# Shaping a minibinder for a DnaB-like domain protein

The target is a Streptomyces protein containing a DNA helicase DnaB-like N-terminal domain. The site of interest runs across several of its helices and the neighbouring loops.

Target sequence: MLAEADALAAVVDDIAARFPPRAGVLPRTAAPSPPVAPDYTEAVEEEQMLLATATANPADIESVRWLLPDDLTLPLHAGLWQCLTALARRREPVDPVTVLWEAQQRGLLDDGSEPGEVLHLLAEPTGSVEHWSERALQRSLLATADRTGRRIEAYAGDTANTPFQLVVGARRSLADIGAVRTRWQHATGTVPTPQPRPAPTTRAGPPTTTAAYTGRAARATR

The binder has 89 residues, arranged as two helices joined by a loop.

Starting sequence: EDRRRRERLRERRRDDRRKLDKQIDKLIDFLDKIDDKLADYPDDKDSRRELRELLAKLAKFFRKFAKEIRKFLRRYRRRRKREKDKKRR

In silico complex, binder last:
Amino acid sequence: MLAEADALAAVVDDIAARFPPRAGVLPRTAAPSPPVAPDYTEAVEEEQMLLATATANPADIESVRWLLPDDLTLPLHAGLWQCLTALARRREPVDPVTVLWEAQQRGLLDDGSEPGEVLHLLAEPTGSVEHWSERALQRSLLATADRTGRRIEAYAGDTANTPFQLVVGARRSLADIGAVRTRWQHATGTVPTPQPRPAPTTRAGPPTTTAAYTGRAARATR
Amino acid sequence: EDRRRRERLRERRRDDRRKLDKQIDKLIDFLDKIDDKLADYPDDKDSRRELRELLAKLAKFFRKFAKEIRKFLRRYRRRRKREKDKKRR
Repeated sequence: MLAEADALAAVVDDIAARFPPRAGVLPRTAAPSPPVAPDYTEAVEEEQMLLATATANPADIESVRWLLPDDLTLPLHAGLWQCLTALARRREPVDPVTVLWEAQQRGLLDDGSEPGEVLHLLAEPTGSVEHWSERALQRSLLATADRTGRRIEAYAGDTANTPFQLVVGARRSLADIGAVRTRWQHATGTVPTPQPRPAPTTRAGPPTTTAAYTGRAARATR
Repeated sequence: EDRRRRERLRERRRDDRRKLDKQIDKLIDFLDKIDDKLADYPDDKDSRRELRELLAKLAKFFRKFAKEIRKFLRRYRRRRKREKDKKRR
């Protein structure tokens, strides 16, 4: 695996020196092939444990801000994670009732979920928020890597796709997994200190301190 | 005995995480190099064939990487299941 990656990088270096990119059109895929998730039951159970344990220990949510709602398998779970993080960020009380109230305000139950199901889901905290969050991120990395490989395989298998469409599709797929990998590095505490690149002086463009908008409003109300 | 067993399990988890982290780091370094190189491909006939061959290899690499992550997740699941079974007995 790792030796193949190094060999492939060397081939890319040789090819890329001869082939500048062009603006591209998105690639076509022959058909969507949804992945079969043999671990779906375990994922749902662990997400329930995450949500219940975070509800019981809301102070721990700050340490796992790198976990995003999209890392969770069920839309209800993703929405509840949003509720939990929003309540914690606002420093509002967090318990099963306040989470349910937030979910109702956001319309999460409009698709037929019953309030009692949410309360039951949040009733049995176990383990740690950090542990379940790491598990969810690991599953998200697996899903992203599997989806990326399937997408690239589908793009390459459709002969109607031009090389430029393939490059555009590959770049999107690389960006997707790079984003999850960056969060993985933060979660494990293994992020190397980036060597600062000197910012070119021309990059010191207009100041982003247009936050002066807030200054006008704040002064008016004091 | 139980303390020694817990220490061995923690050490295995740390070792498994280090192996996965190392694979992820190599993948990200590889992806960064590919992303930089894909920025510069021309559109001629010989270049198109070589690009398609490269992308086929990249797709195989992602499938192999996904299999390694799945193996890592399965090892954790088997250990957790054994621990739950022991607690019930």

Every structure and change in binding described here is computed, not measured. Each trial mutates the best design so far, and residues belong to the binder unless marked as the target's.

## Trial 1: P42->L and A66->W

Problem: The starting design has no reliable placement on the target, so its contacts are unknown. What happens with P42->L in the loop and A66->W in helix 2?

Solution: The variant is predicted to bind more weakly. It has no reliable placement either, leaving no contacts to explain why.

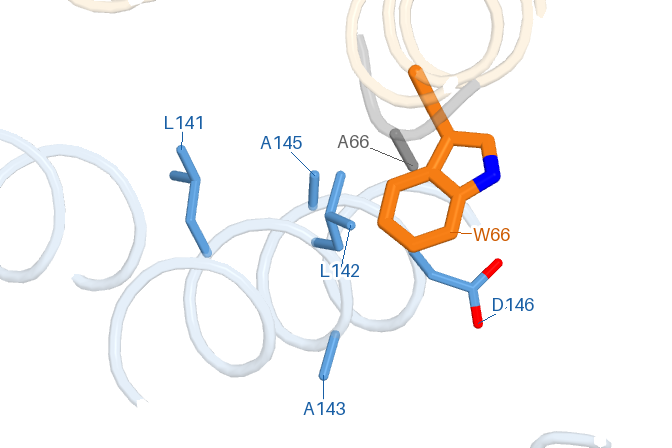
A66->W near target L141, L142 and A145, with the old side chain gray, the new one orange and target residues blue. Here and below, any dashes link polar atoms that lie close in one sampled model; the text follows the consensus of the predictions, so the two can differ.

## Trial 2: P42->D and L58->G

Problem: What if P42->D puts a charge in the loop while L58->G removes a side chain from helix 2?

Solution: Still without a settled position, the binder is predicted to bind more weakly. Glycine may destabilize the helix, though that is only an inference.

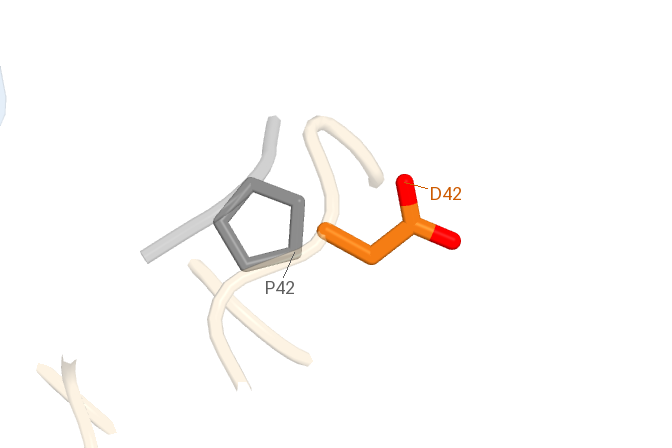
P42->D, with the old binder overlaid on the new pose and no target residue near enough to draw.

## Trial 3: D21->M and K64->R

Problem: D21->M makes a helix 1 position hydrophobic, and K64->R keeps a positive charge in helix 2. How does the pair fare?

Solution: It is predicted to bind more weakly. Its placement remains too uncertain to suggest a cause, and the starting design stays.

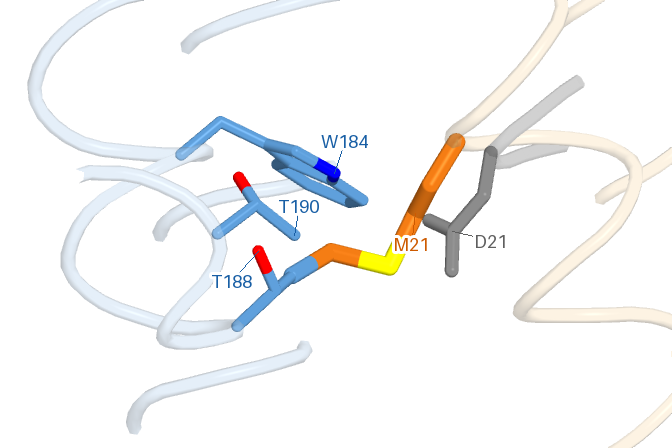
D21->M beside target W184, T188 and T190.

## Trial 4: I28->F, R48->K and L73->R

Problem: I28->F adds an aromatic ring to helix 1, while R48->K and L73->R alter helix 2. None of the old residues has known contacts. What follows?

Solution: This design is predicted to bind far more tightly, and all three mutations carry forward.

A defined interface appears. F28 rests against target L141, I177 and R181. K48 hydrogen-bonds to the backbone of target T159 and N161 and touches target P163. R73 forms a salt bridge with target E42 and hydrogen-bonds to target Q138 and the target R135 backbone, despite nearby positive charges. A ring on a hydrophobic patch, flanked by polar anchors, plausibly holds the binder in place, but no single mutation can take the credit.

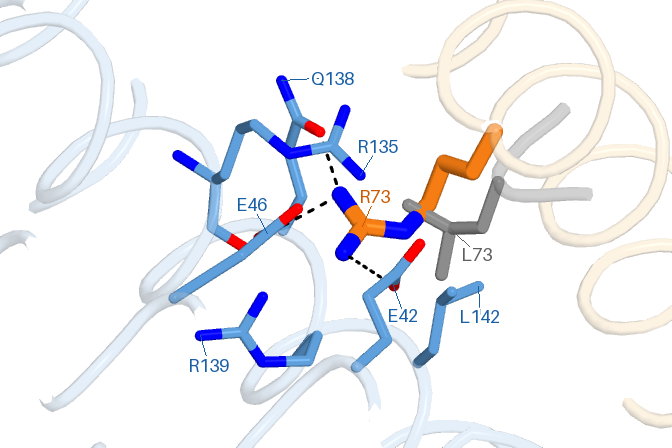
L73->R among target E42, R135, Q138 and R139.

## Trial 5: D32->T, K64->G and R80->K

Problem: D32 in helix 1 forms a salt bridge with target R181. In helix 2, K64 pairs with target E4 and R80 grazes target W132. What do D32->T, K64->G and R80->K do?

Solution: The result is predicted to bind far more weakly. Both salt bridges vanish, and K80 only brushes target H131. The lost charge pairs, and perhaps glycine's flexibility, seem to outweigh contacts gained elsewhere.

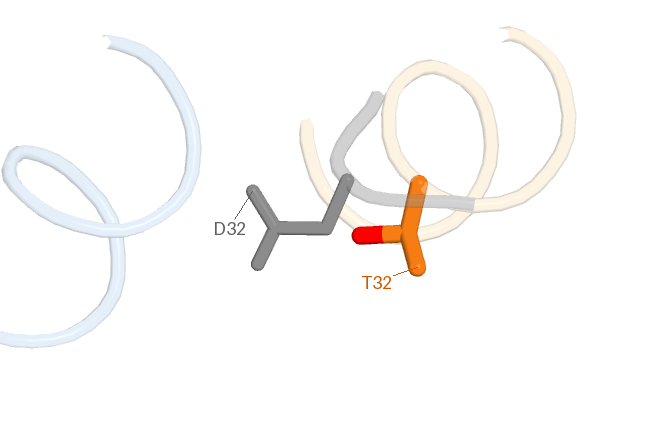
D32->T, with the old binder overlaid on the new pose and no target residue within drawing range.

## Trial 6: Q23->D and A39->Q

Problem: In helix 1, Q23 lightly touches target M1 and L2, and A39 skims target P21 and R171. How do Q23->D and A39->Q affect binding?

Solution: The binder is predicted to bind more weakly. D23 meets target L2, while Q39 remains peripheral. The binder shifts, gaining some contacts and losing others, so the cause is unclear.

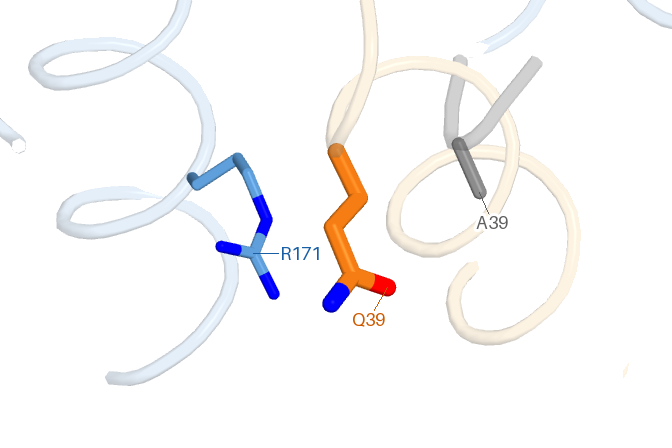
A39->Q next to target R171.

## Trial 7: D35->E and R80->K

Problem: D35 in helix 1 forms a salt bridge with target R171, and R80 grazes target W132. What comes of the charge-preserving pair D35->E and R80->K?

Solution: This variant is predicted to bind more weakly. E35 loses the bridge, and K80 again brushes target H131. Glutamate's extra carbon may put the charge in an unsuitable place.

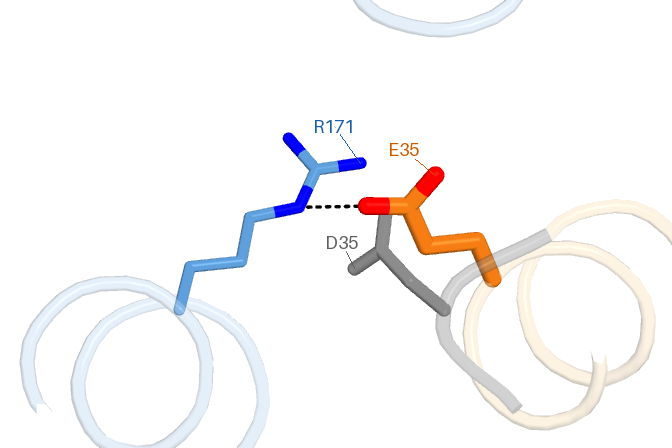
D35->E near target R171, with the old binder overlaid on the new pose.

## Trial 8: K57->N and R74->E

Problem: In helix 2, K57 leans on target L8, while R74 has no lasting partner. What is the effect of K57->N and R74->E?

Solution: Predicted binding is about the same, and neither mutation is kept. N57 lets go of target L8 and E74 stays free, suggesting that these positions contribute little.

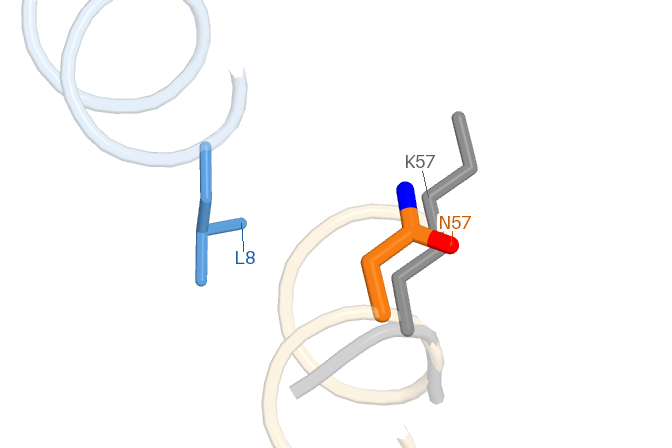
K57->N beside target L8.

## Trial 9: A39->D and R70->Q

Problem: A39 skims target P21 and R171, and R70 in helix 2 lies against target L142. What changes with A39->D and R70->Q?

Solution: The design is predicted to bind more weakly. D39 gains a salt bridge to target R171 and Q70 still touches target L142, so the contacts do not explain the decline. Removing a positive charge near target D39 and D146 might matter.

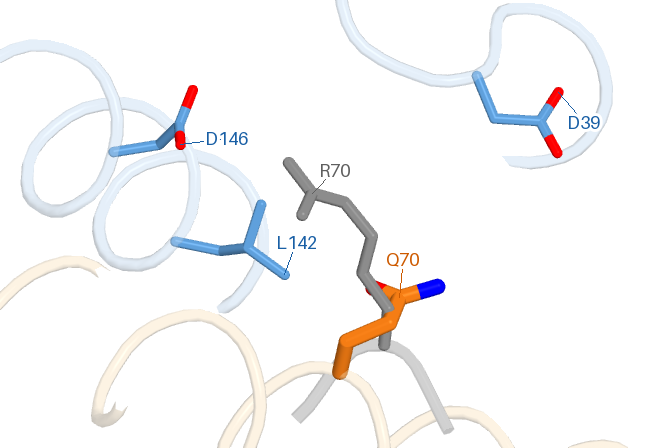
R70->Q near target D39, L142 and D146.

## Trial 10: L38->R, F61->Y and R77->K

Problem: L38 in helix 1 sits against target V167 and R171. In helix 2, F61 touches target A5 and R77 touches target E42. How do L38->R, F61->Y and R77->K fare?

Solution: With all three, the binder is predicted to bind far more weakly. Y61 moves to target L8 and K77 stays by target E42. R38 leaves leucine's partners, and D35 loses its bridge to target R171. Repulsion between those two arginines is one possible cause.

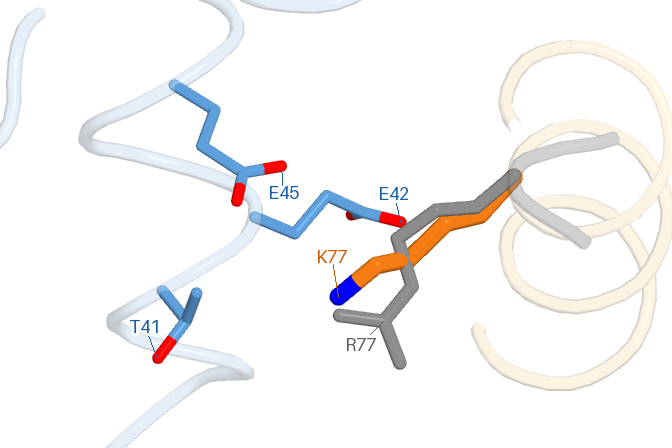
R77->K alongside target T41, E42 and E45.

## Trial 11: L38->V and R52->L

Problem: L38 contacts target V167 and R171. R52 in helix 2 hydrogen-bonds to the backbone of target A156 and D158 and touches target T159 and L166. What about L38->V and R52->L?

Solution: The variant is predicted to bind more weakly. The binder shifts, V38 reaches only target V167, and L52 rests on target A156 and L166. Leucine's side chain cannot donate hydrogen bonds, which probably contributes.

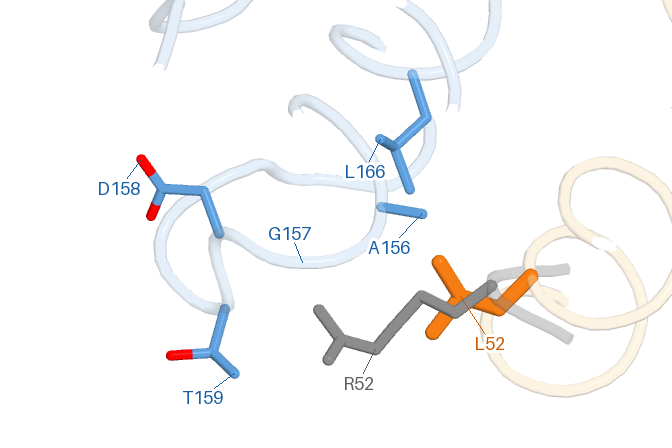
R52->L near target A156, D158, T159 and L166.

## Trial 12: A39->E and L55->Q

Problem: A39 sits at the edge by target P21 and R171, while L55 in helix 2 nestles against target I152 and L166. What do A39->E and L55->Q bring?

Solution: They give a design predicted to bind more weakly. In a shifted pose, E39 only grazes target P21 and Q55 loses target I152. A polar amide likely suits this hydrophobic patch less than leucine does.

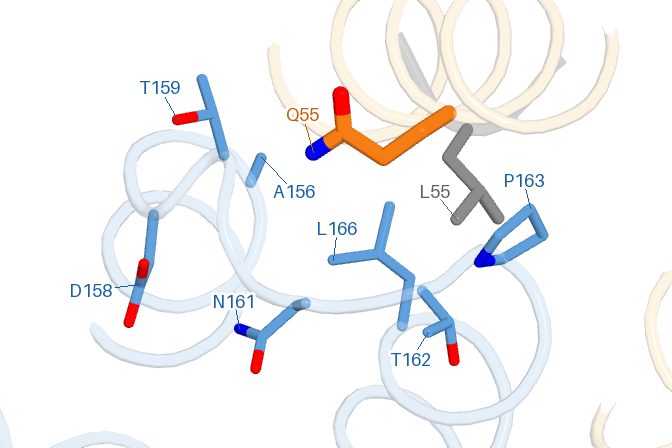
L55->Q near target A156, P163 and L166, with the old binder overlaid on the new pose.

## Trial 13: R77->T and R88->A

Problem: Late in helix 2, R77 touches target E42 and R88 has no stable contact. What happens with R77->T and R88->A?

Solution: The binder is predicted to bind more tightly, and both mutations are kept. T77 hydrogen-bonds to target E42 and R135, and A66 gains contact with target L142. A small neutral hydroxyl may fit between opposite charges better than arginine or lysine, though R88->A could also contribute.

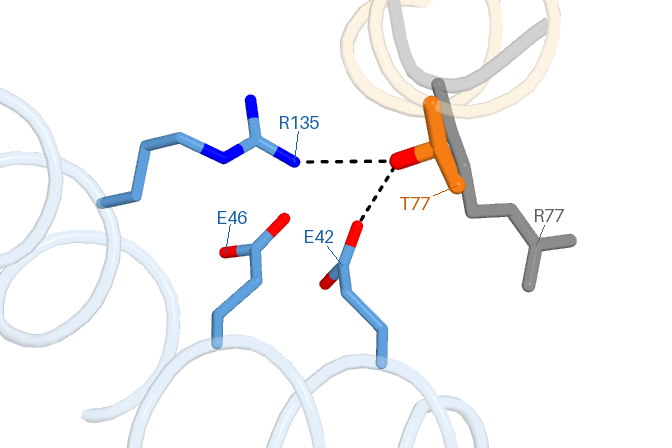
R77->T beside target E42, E46 and R135.

## Trial 14: A39->D and R52->E

Problem: A39 now rests on target R171. R52 hydrogen-bonds to the target A156 backbone and touches target T159 and L166. How does binding respond to A39->D and R52->E?

Solution: This pair is predicted to bind far more weakly. D39 again bridges to target R171, but E52 hardly reaches the target, and F28 loses target L141. Like leucine, glutamate offers no donor to a backbone carbonyl, and its charge may add a penalty.

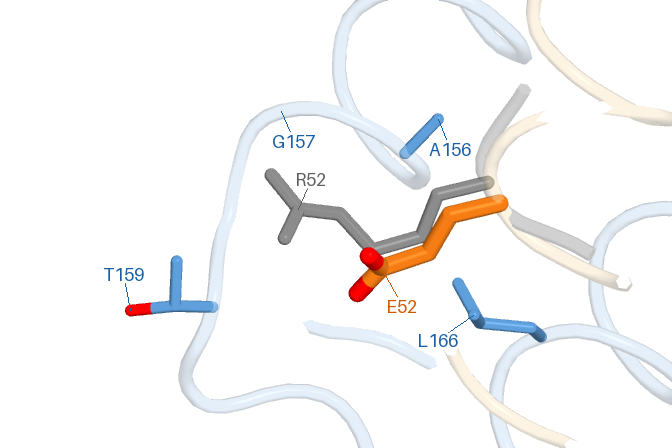
R52->E near target A156, T159 and L166.

## Trial 15: F28->Y and L38->K

Problem: F28 sits among target L141, I177, R181 and W184, and L38 touches target R171. What results from F28->Y and L38->K?

Solution: The design is predicted to bind far more weakly. As the binder shifts, Y28 hydrogen-bonds to the target G178 backbone but leaves target L141, I177 and W184. K38 touches target V167, and D29 loses its salt bridge to target R181. The hydroxyl may pull the ring off its patch, although a positive charge at binder position 38 is again a suspect.

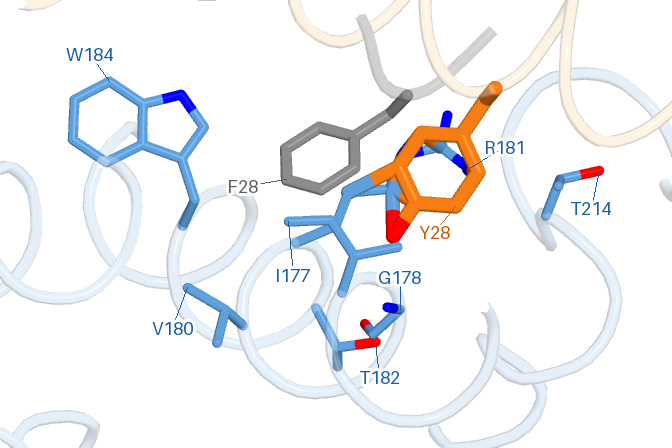
F28->Y among target I177, G178, R181 and W184.

## Trial 16: R14->Y and E50->W

Problem: R14 in helix 1 has no regular partner, and E50 in helix 2 touches target I15. What do the aromatic mutations R14->Y and E50->W do?

Solution: The variant is predicted to bind more weakly. Neither ring finds a lasting contact, and the binder shifts. Lost packing against target M1, L141 and L142 suggests an indirect cost.

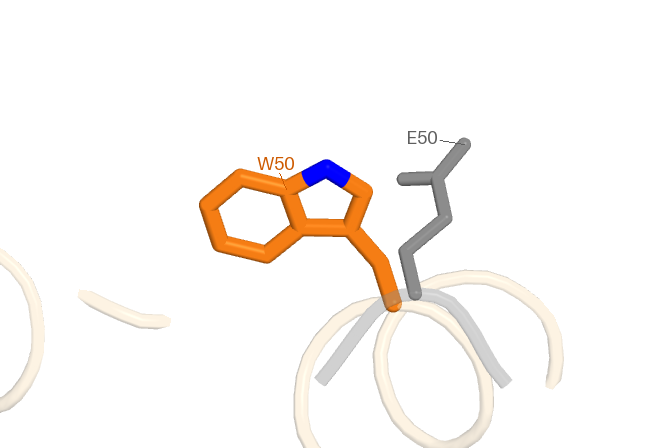
E50->W, with the old binder overlaid on the new pose and no target residue close enough to show.

## Trial 17: E1->G and D21->I

Problem: E1, at the binder's tip, has no stable contact, while D21 lies against target W184 and T188. Where do E1->G and D21->I lead?

Solution: The result is predicted to bind more tightly and becomes the best design so far. G1 stays free and I21 keeps the same partners, while the binder shifts and sheds contacts with target M1 and V167.

Isoleucine probably suits the tryptophan ring better than a charged aspartate, though its effect is not isolated. Hydrophobic methionine brought no gain in trial 3, but it came with a different mutation, in a binder with no settled position.

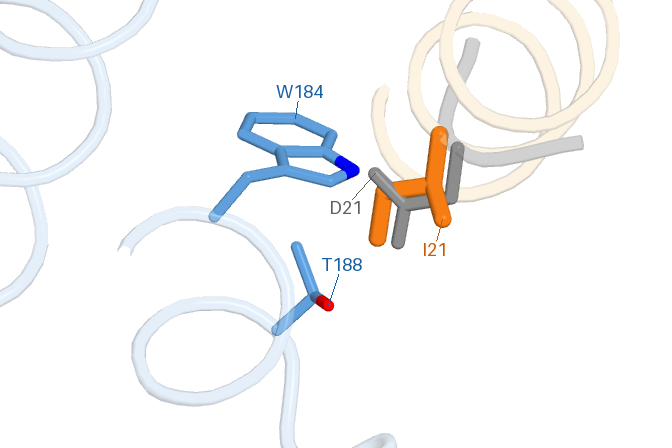
D21->I beside target W184 and T188.

## Trial 18: D32->W and R73->A

Problem: D32 pairs with target R181. R73 forms salt bridges with target D39 and E42 and hydrogen-bonds to target Q138 and the target R135 backbone. What follows from D32->W and R73->A?

Solution: The binder is predicted to bind far more weakly. Its pose shifts, with W32 just brushing target R181 and A73 scarcely reaching target R135 and Q138. Losing polar anchors on both helices is the likely reason.

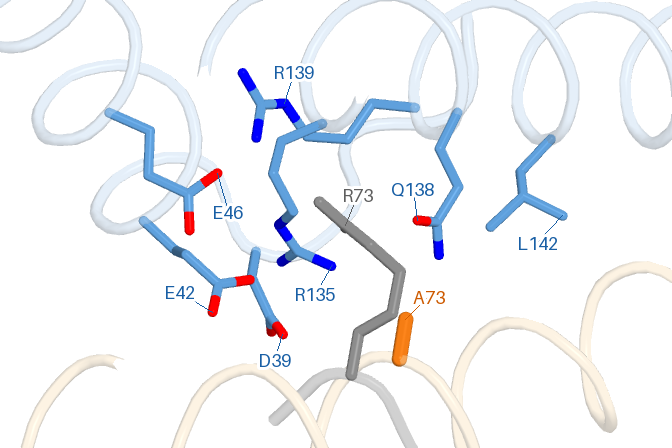
R73->A among target D39, E42, R135 and Q138.

## What this target wants from a binder

The best design overall comes from trial 17 and is predicted to bind far more tightly than the start, with a confidently modelled interface. It carries E1->G, D21->I, I28->F, R48->K, L73->R, R77->T and R88->A.

Final sequence: GDRRRRERLRERRRDDRRKLIKQIDKLFDFLDKIDDKLADYPDDKDSKRELRELLAKLAKFFRKFAKEIRKFRRRYTRRRKREKDKKAR

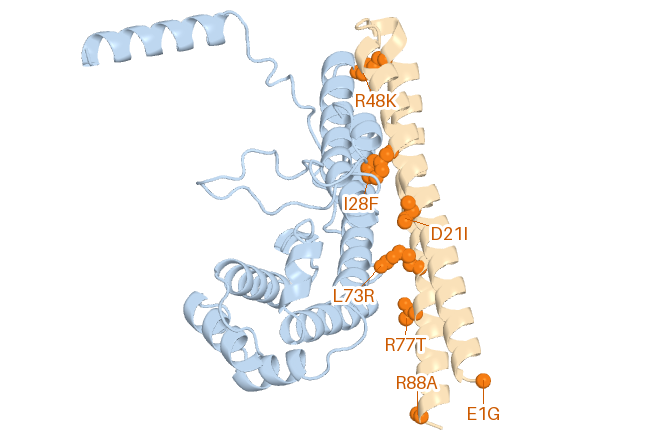
The final complex, with the target pale blue, the binder pale orange and side chains that differ from the start as orange spheres.

Because the mutations came in groups, preferences at single positions are inferences. The predictions favor a hydrophobic core: F28 against target L141, I177 and W184, I21 on target W184, L38 by target A170 and R171, and L55 on target I152 and L166. The unmutated I24, L31, L51 and F62 extend this surface.

Around it, they favor matched polar groups. D29 and D32 pair with target R181, and the short D35 with target R171. R70 and R73 meet the acidic group of target D39, E42 and D146, while K48 and R52 donate hydrogen bonds to the target's backbone. A small polar residue is favored at binder position 77, although its hydrogen bonds do not persist in the final model.

The predictions argue against removing those anchors, adding polarity at binder positions 28, 38 or 55, and placing glycine within a helix. They also give no support to adding aromatic rings that find no partner, or to enlarging A39, even when that creates a salt bridge.